# A minibinder against a cytochrome c5 family protein

## The starting interface

The starting design is a helical minibinder of 81 residues that lies against a cytochrome c5 family protein from Sedimenticola sp.

Target sequence, possibly one domain of the protein: MKKTIIALAAAGMVVFGMNAQARSGEDIYKTVCKNCHDAPMAAGVMAPEIGNKEQWAPRIAKGKDALYDVALHGSKVNPAMVARGTCADCSDDELKAAVDYMIDKSK

Starting binder sequence: GLDPDDPEIRRLMREYERLMRWIRRHAPEEARNTERRTRDAYEAGEMTPQMFRGVVFTLRLLVRAIRRLRRARGEPPDDDQ

In silico complex, binder last:
Amino acid sequence: MKKTIIALAAAGMVVFGMNAQARSGEDIYKTVCKNCHDAPMAAGVMAPEIGNKEQWAPRIAKGKDALYDVALHGSKVNPAMVARGTCADCSDDELKAAVDYMIDKSK
Amino acid sequence: GLDPDDPEIRRLMREYERLMRWIRRHAPEEARNTERRTRDAYEAGEMTPQMFRGVVFTLRLLVRAIRRLRRARGEPPDDDQ
């Protein structure tokens, strides 16, 4: 009898957790990263512009882990690329998903 | 390199310090990381005016993002101290 009440409470907590899904890399890009990584601002802040294969090729060649590190901790080359890309509420997985989106569009 | 006698650079340095002071108060880990990387580029002579304009632009975006998050959490408005 009392086990049924506990199961309902646990199921309710799981439902809340499932409803709080991570945002897609595309959504994070469009709401945050685009401010600096899309034309025309990319040239102004010396950021690699999404879709620009020439700019992205050497960065992609360093490997995904290096690109994730830049997104999480900032660039050692360009201090304008701050840690977490100005996203105050992104998770690490959301930032990595945004990097994956930019790579997919720029290879 | 940055020319400290250039009026644009002096204005950008003042804005950088104002923004960084605010960020140190509200996001100290992010402030430490940004300051370290900015200082390292400046001391190495690698900071150009274009790069520094980019740094200041990015800090404005960061302050705006943190203010939005604080408002969503019900925190009191800041007074730009």
């Amino acid at each position: 009898m009392k086990k049924t009440i506990i199961a309902l409470a646990a199921a309710g907590m799981v439902v809340f957790g499932m409803n709080a899904q991570a945002r897609s890399g595309e959504d994070i890009y469009k709401t945050v990263c685009k401010n600096c990584h899309d034309a025309p601002m990319a040239a102004g802040v010396m950021a690699p512009e999404i879709g620009n294969k020439e700019q992205w090729a050497p960065r992609i060649a360093k490997g995904k882990d290096a690109l994730y590190d830049v997104a999480l901790h900032g660039s050692k080359v360009n201090p304008a690329m701050v840690a977490r890309g100005t996203c105050a509420d992104c998770s690490d997985d959301e930032l990595k998903a945004a990097v994956d989106y930019m790579i997919d569009k720029s290879k | 390199g940055l020319d400290p006698d250039d009026p644009e650079i002096r204005r950008l340095m003042r804005e950088y310090e104002r923004l960084m002071r605010w960020i140190r108060r509200h996001a100290p880990e992010e402030a430490r990381n940004t300051e370290r990387r900015t200082r390292d580029a400046y001391e190495a002579g690698e900071m150009t005016p274009q790069m520094f304009r980019g740094v200041v632009f990015t800090l404005r975006l960061l302050v705006r993002a943190i203010r939005r998050l604080r408002r969503a959490r019900g925190e009191p408005p800041d007074d730009d101290q």

The binder's third helix makes most of the contacts. Its Gln50 and Thr58 hydrogen-bond to the backbone of target Ala43 and Ala80, respectively, while its Phe57 rests on target Cys36 and Met41. Binder Ala41, Met51 and Val55 gather around target Pro79, in a long loop. From the second helix, binder Arg37 reaches the backbone of target His73.

All structures and outcomes here are computed, by modelling each complex and assessing its interface, and none is measured. Substitutions are always in the binder, and each mutant is made from and compared with the template, the best design so far.

## The third helix and its surroundings

Is glutamine in place of Leu62 a favourable change for binding the target?

Prediction: Yes, favourable. Leucine only grazes target Thr86, and glutamine lightly brushes both Thr86 and Val82 of the target. A polar side chain may suit this edge of the interface, though such faint contacts explain little. This mutant becomes the template.

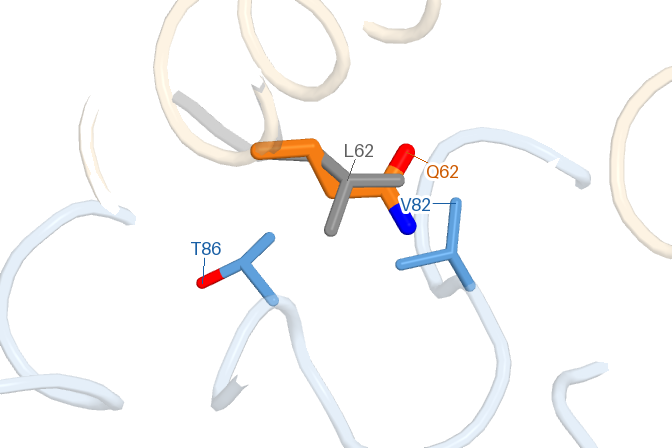
Glutamine in place of Leu62 near target Val82 and Thr86, with the old side chain gray, the new one orange and target residues blue. Each close-up shows one of several predicted models, with close polar atoms joined by dashes; the text follows the consensus of the predictions, so the two can differ.

What do leucine in place of Gln62 and proline in place of Ala65 do to the modelled affinity?

Prediction: They lower it sharply. Leu62 rests on target Thr86, Pro65 meets target Cys87 and Ala88, and binder Arg68 gains a salt bridge to target Asp89. Both old side chains make only light contact, so lost packing is no explanation. Proline may strain the third helix, but the mutant also undoes the helpful glutamine. The template stays.

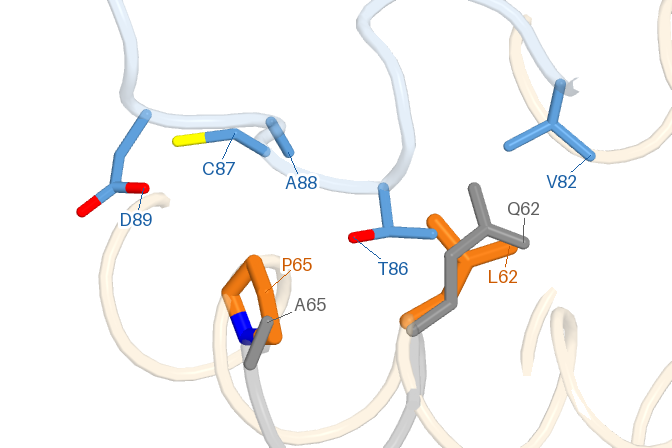
Leucine in place of Gln62 and proline in place of Ala65, near target Thr86, Cys87, Ala88 and Asp89.

Does glutamate in place of Gln50 undermine what the template does well?

Prediction: Yes, severely. Glutamine hydrogen-bonds to the backbone of target Ala43 and Gly44 and lies against target Met46, whereas glutamate only skims the latter two. The side chains are similar in shape, so the likely cause is that a carboxylate cannot donate hydrogen bonds as an amide does. Gln50 is retained.

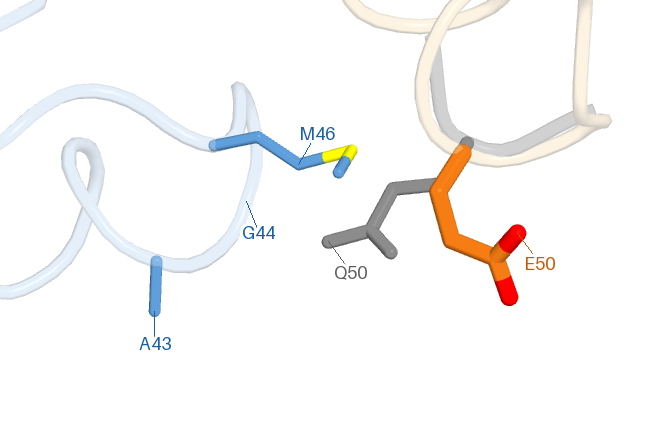
Glutamate in place of Gln50, beside target Ala43, Gly44 and Met46.

With tryptophan in place of Met47, is the modelled complex more or less stable?

Prediction: Much less stable. Methionine, in a binder loop, grazes target Pro79. Tryptophan presses against that proline, and binder Met51 gains contact with target Met46. These added contacts do not explain the loss, and the substitution is dropped.

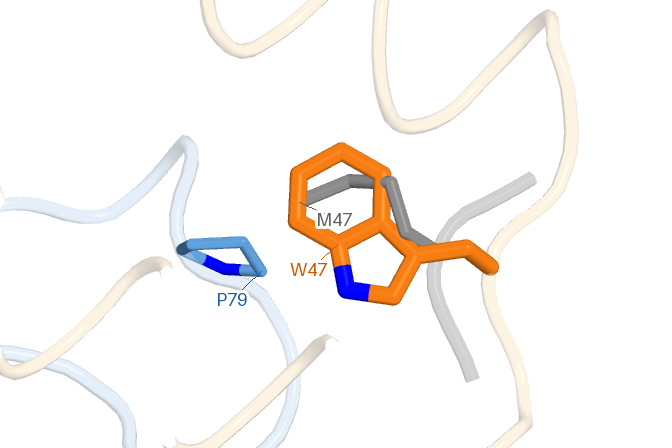
Tryptophan in place of Met47, beside target Pro79.

Does valine in place of Trp22 weaken or strengthen the binder's predicted grip?

Prediction: It strengthens it. Neither side chain, on the first helix, makes a lasting contact with the target, but binder Glu30 now settles against target Arg84. Removing a bulky ring may let the helices adjust, which would make the benefit indirect. Val22 joins Gln62 in the template.

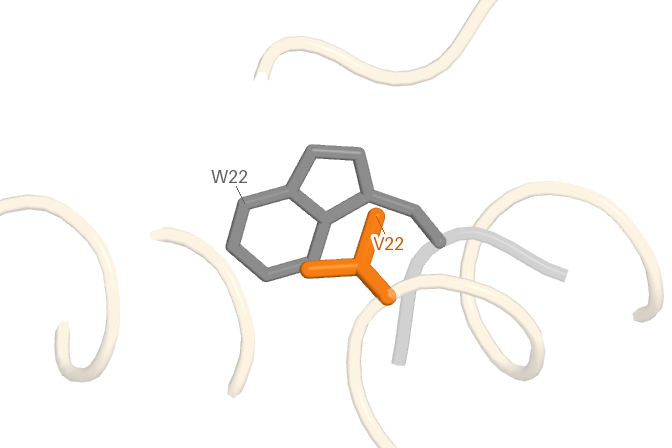
Valine in place of Trp22, with no target residue near enough to be drawn.

## The target-facing side of the third helix

Does proline in place of Gln50 reduce the computed affinity?

Prediction: Yes, greatly. The hydrogen bonds to target Ala43 and Gly44 disappear, leaving only glancing contact with target Gly44 and Met46. Proline, like the glutamate side chain, has no hydrogen to donate, which supports the idea that this site needs a donor. The template keeps glutamine.

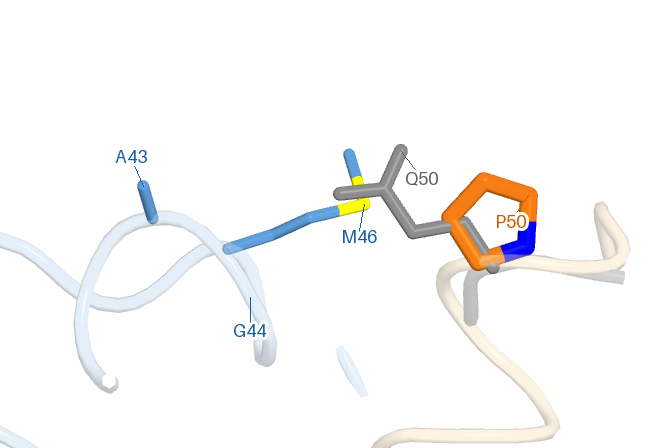
Proline in place of Gln50, beside target Ala43, Gly44 and Met46.

Are phenylalanine in place of Val55 and proline in place of Leu69 favourable for binding?

Prediction: No, highly unfavourable. In the template, Val55 sits on target Pro79 and Ala80, and Leu69 on target Ala88 and Asp89. The mutant cannot be placed reliably on the target. The ring may crowd the target's loop, or proline may disrupt the helix, and the two effects cannot be separated. Neither substitution is kept.

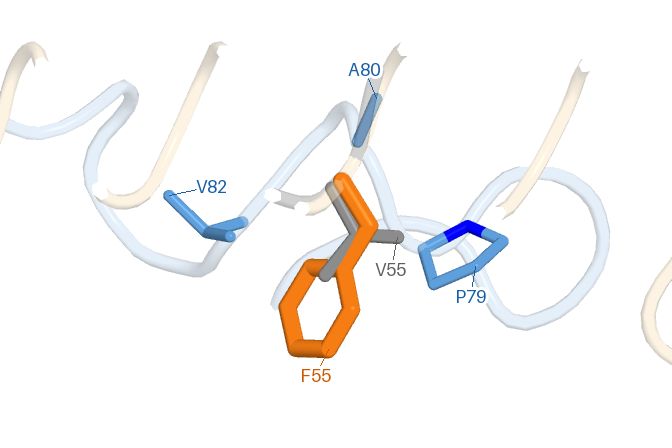
Phenylalanine in place of Val55, near target Pro79, Ala80 and Val82.

What does arginine in place of Phe57 do to the expected affinity?

Prediction: It lowers it steeply. Phenylalanine covers a nonpolar patch formed by target Cys36, Met41 and Val45. With arginine, no trustworthy binding arrangement emerges, plausibly because burying a charge against those side chains is costly. Phe57 stays.

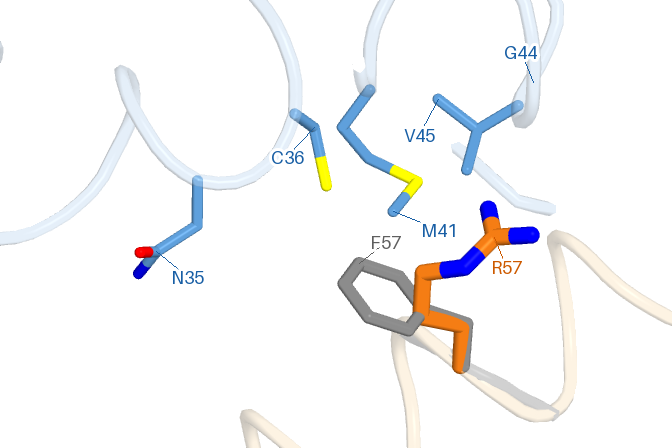
Arginine in place of Phe57, laid onto the template's pose near target Cys36, Met41 and Val45.

Does glutamate in place of Gly54 undermine the template's fit to the target?

Prediction: Yes, badly. Glycine lies just within reach of target Val45 and Ala80, while the mutant's position on the target is uncertain. The helix probably passes too close here to accommodate a long, charged side chain. The template is unchanged.

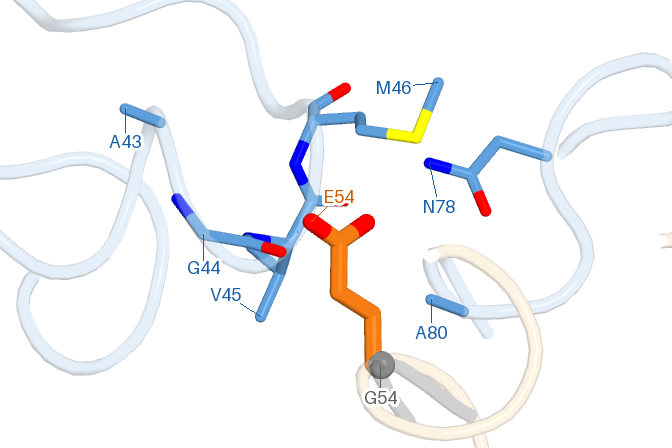
Glutamate in place of Gly54, laid onto the template's pose near target Val45, Met46, Asn78 and Ala80.

## Along the target's long loop

With glutamate in place of Arg37, is the computed complex more or less stable?

Prediction: About equally stable. Arginine hydrogen-bonds to the backbone of target His73 and leans on target Ser75. Glutamate instead meets target Lys76 and Pro79, forming a salt bridge with the lysine. Binder Glu30 also gains contact with target Ala83, while binder Arg36 comes near the like-charged target Lys76. Gains and losses appear to cancel, and the template keeps Arg37.

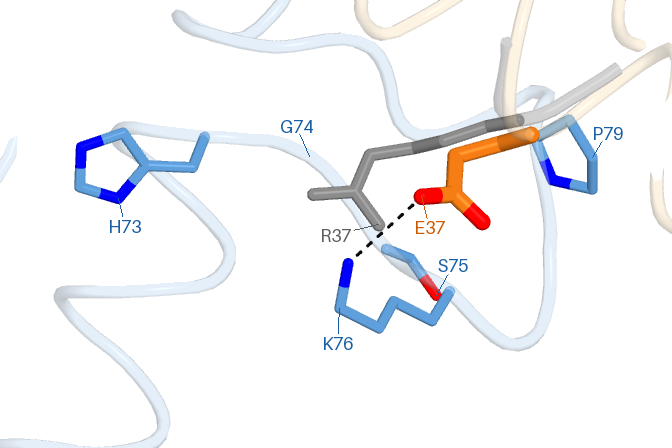
Glutamate in place of Arg37, near target His73, Ser75, Lys76 and Pro79.

Do lysine in place of Arg37 and glycine in place of Thr38 weaken or strengthen the modelled grip?

Prediction: They weaken it greatly. Lysine keeps the backbone hydrogen bond to target His73 and adds one to target Gly74, but loses the packing against target Ser75. Glycine gives up threonine's faint contact with target Pro79. Since position 37 tolerates a charge reversal, loosening of the second helix by glycine is plausible, though neither substitution is tested alone. Both are dropped.

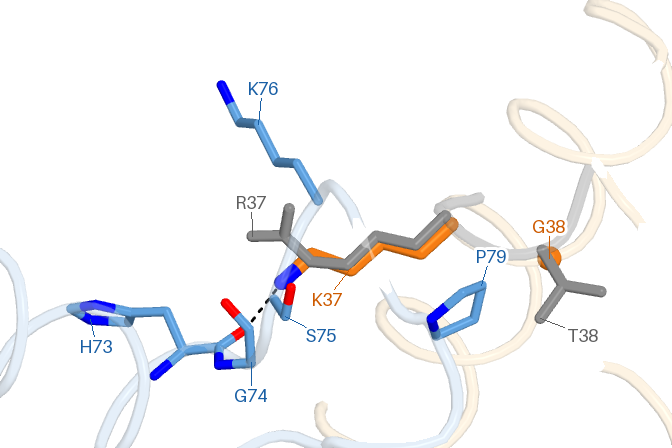
Lysine in place of Arg37 and glycine in place of Thr38, near target His73, Gly74, Ser75 and Pro79.

Does glutamate in place of Met51 reduce the predicted affinity?

Prediction: Yes, by a wide margin. Methionine lies against target Pro79, whereas glutamate contacts target Met46 instead. The proline ring loses a nonpolar partner, and a charge is probably unwelcome among these hydrophobic groups. Met51 remains.

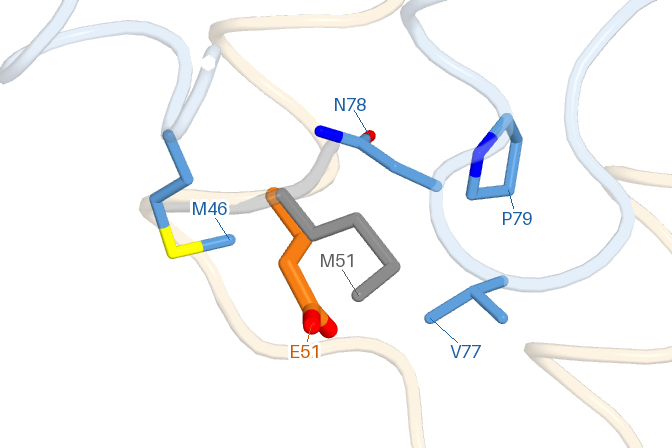
Glutamate in place of Met51, near target Met46, Val77, Asn78 and Pro79.

Is arginine in place of Thr58 a favourable change for binding?

Prediction: No, strongly unfavourable. Threonine hydrogen-bonds to the backbone of target Ala80 and fits against that residue and target Val82. The mutant has no dependable placement from which to read contacts. Arginine is likely too long for a site that suits a short hydroxyl-bearing side chain, and Thr58 stays.

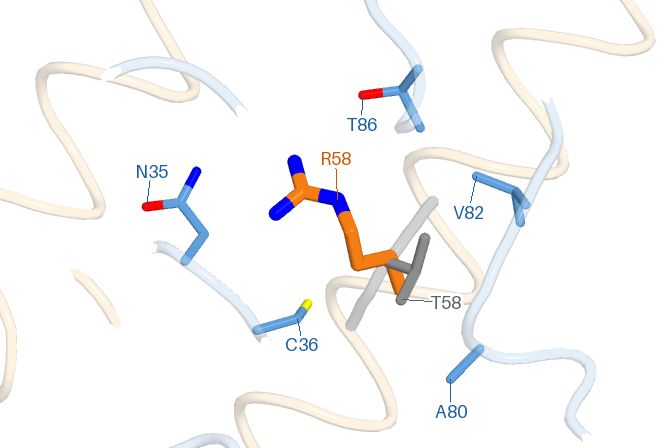
Arginine in place of Thr58, near target Asn35, Cys36, Ala80, Val82 and Thr86.

What does arginine in place of Glu30 do to the computed affinity?

Prediction: Nothing meaningful; it holds steady. From the second helix, either side chain lies against target Arg84. The new arginine brings like charges together but also hydrogen-bonds to the backbone of target Cys87, which may offset the repulsion. The substitution is not carried forward.

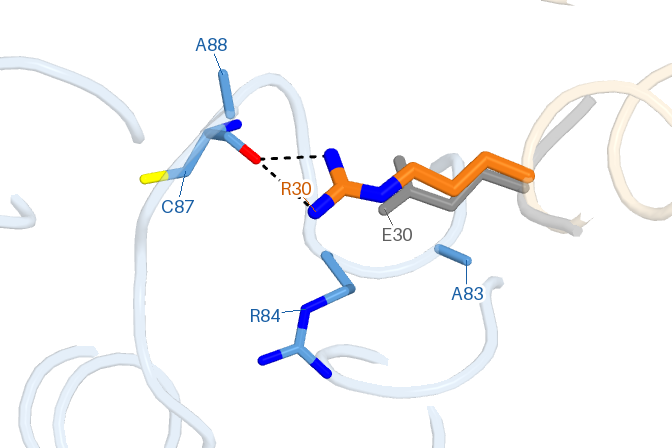
Arginine in place of Glu30, near target Ala83, Arg84, Cys87 and Ala88.

## The packing surfaces of the helices

Does alanine in place of Gly54 undermine what the template does well?

Prediction: No, it keeps pace. Where glycine only brushes target Val45 and Ala80, alanine sets its methyl group against the valine. Taken with the glutamate mutant at this position, this suggests room for a small neutral side chain, with no clear benefit from filling it. The template keeps glycine.

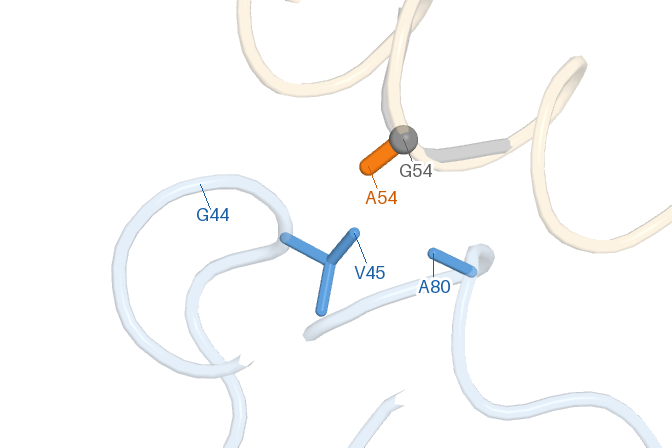
Alanine in place of Gly54, beside target Gly44, Val45 and Ala80.

With serine in place of Phe57 and methionine in place of Leu69, is the modelled complex more or less stable?

Prediction: Far less stable. Serine loses the ring's contacts with target Cys36, Met41 and Val45, and methionine keeps target Ala88 but loses target Asp89. A new salt bridge from binder Glu30 to target Arg84 does not make up the difference. Uncovering the nonpolar patch is a likely cause, consistent with arginine at position 57, but Met69 may contribute. Neither is kept.

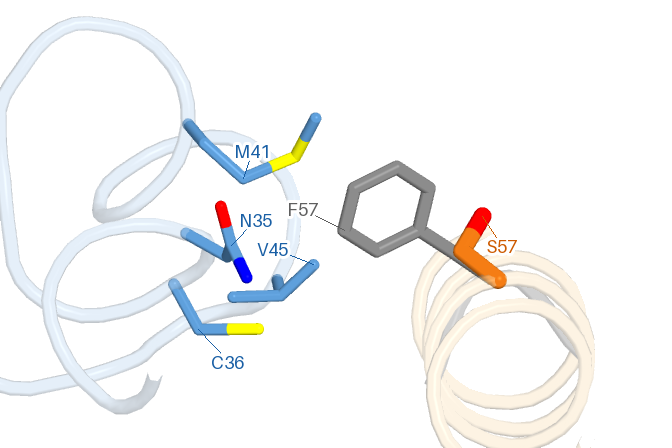
Serine in place of Phe57, near target Asn35, Cys36, Met41 and Val45.

Do isoleucine in place of Glu30 and leucine in place of Val55 weaken or strengthen the expected grip?

Prediction: They strengthen it. The partners are unchanged: target Arg84 for position 30, and target Pro79 and Ala80 for position 55. Isoleucine may suit the hydrocarbon stem of the arginine, and leucine may fill the space by the proline better, but only the pair can be credited. Both enter the template.

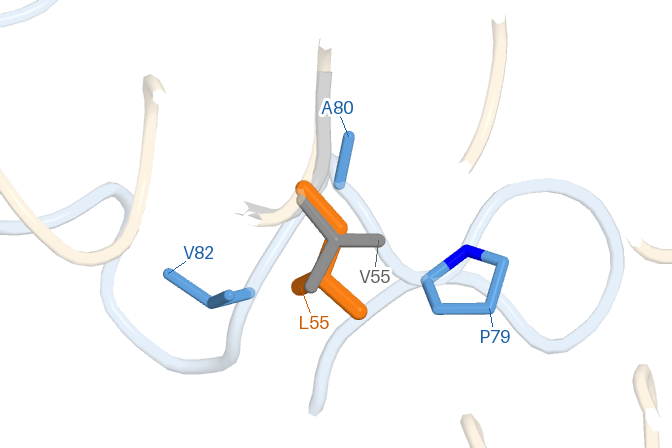
Leucine in place of Val55, near target Pro79, Ala80 and Val82.

Do valine in place of Leu61 and proline in place of Ala65 reduce the modelled affinity?

Prediction: Yes, sharply. Valine preserves leucine's contacts with target Asn35 and Thr86. Proline still grazes target Thr86, but both it and binder Leu69 lose touch with target Ala88. Both mutants containing Pro65 fare very poorly, which suggests helix distortion, although each carries another substitution. The template stands.

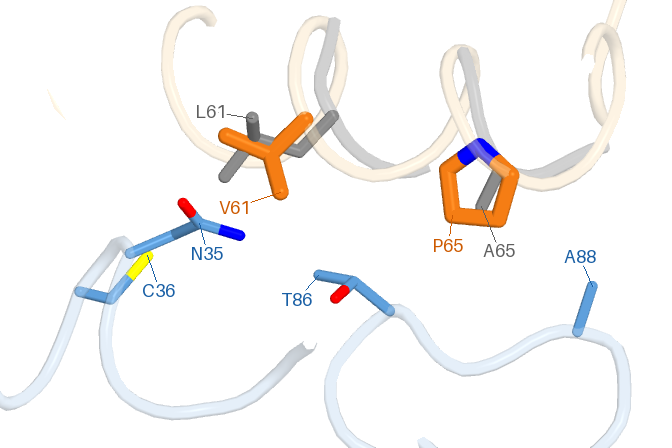
Valine in place of Leu61 and proline in place of Ala65, near target Asn35, Cys36, Thr86 and Ala88.

Is phenylalanine in place of Leu59 favourable for binding the target?

Prediction: No, very unfavourable. Either side chain only skims target Val82, but contacts change elsewhere. Binder Ile30, Ala41 and Phe57 lose contact with target Arg84, Pro79 and Val45, respectively, while binder Arg37 gains a hydrogen bond to the backbone of target Ser75. The larger ring may push the binder's helices out of alignment. Leu59 is retained.

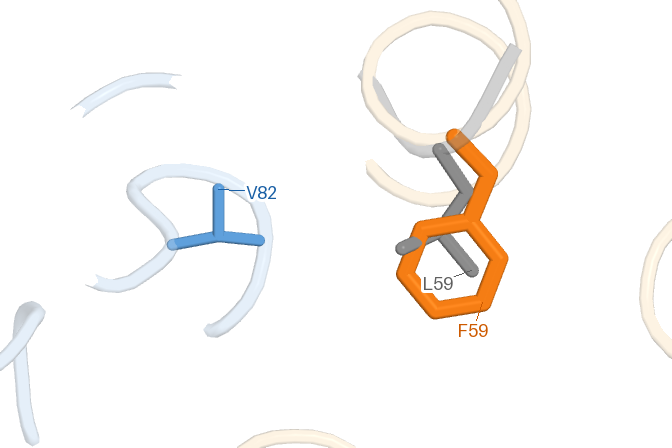
Phenylalanine in place of Leu59, beside target Val82.

## The whole interface

The best design carries Val22, Ile30, Leu55 and Gln62. It is predicted to bind far better than the starting design, and its interface is modelled with confidence.

Final binder sequence: GLDPDDPEIRRLMREYERLMRVIRRHAPEIARNTERRTRDAYEAGEMTPQMFRGLVFTLRLQVRAIRRLRRARGEPPDDDQ

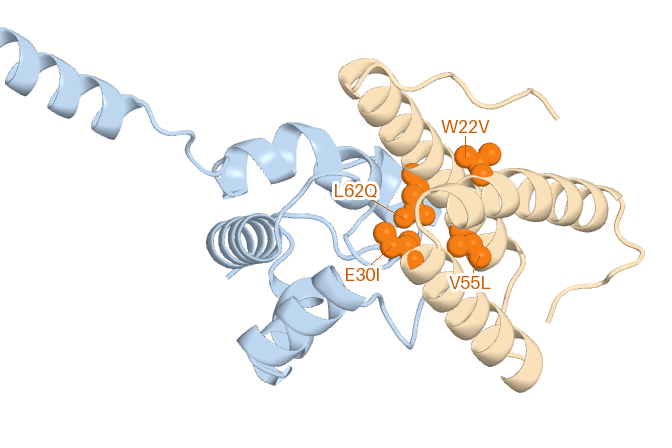
The final complex, with the target pale blue, the binder pale orange and the side chains that differ from the start shown as orange spheres.

The predictions favour a binder whose third helix combines nonpolar packing with hydrogen bonds to the target's backbone. Binder position 50 suits a donor such as glutamine for target Ala43 and Gly44, and position 58 a compact threonine for target Ala80. Phenylalanine at 57 covers target Cys36, Met41 and Val45, while binder Ala41, Met51 and Leu55 give target Pro79 nonpolar surroundings. Position 54 is best kept as small as glycine or alanine. Binder Leu61, Gln62 and Leu69 extend the interface over target Asn35, Thr86, Ala88 and Asp89.

The second helix, whose Asn33 and Arg37 hydrogen-bond to the backbone of target His73, appears more tolerant, accepting either charge at position 30 or 37. The computed gains come from glutamine at 62, valine at 22 away from the interface, and isoleucine at 30 paired with leucine at 55.

The predictions disfavour glutamate at binder positions 50, 51 and 54, arginine at 57 and 58, and large aromatic rings at 47 and 59. Every mutant that adds proline or glycine to a helix also fares very poorly, though most carry a second substitution. Extra contacts alone are a weak guide, since several mutants gain them and still lose predicted affinity.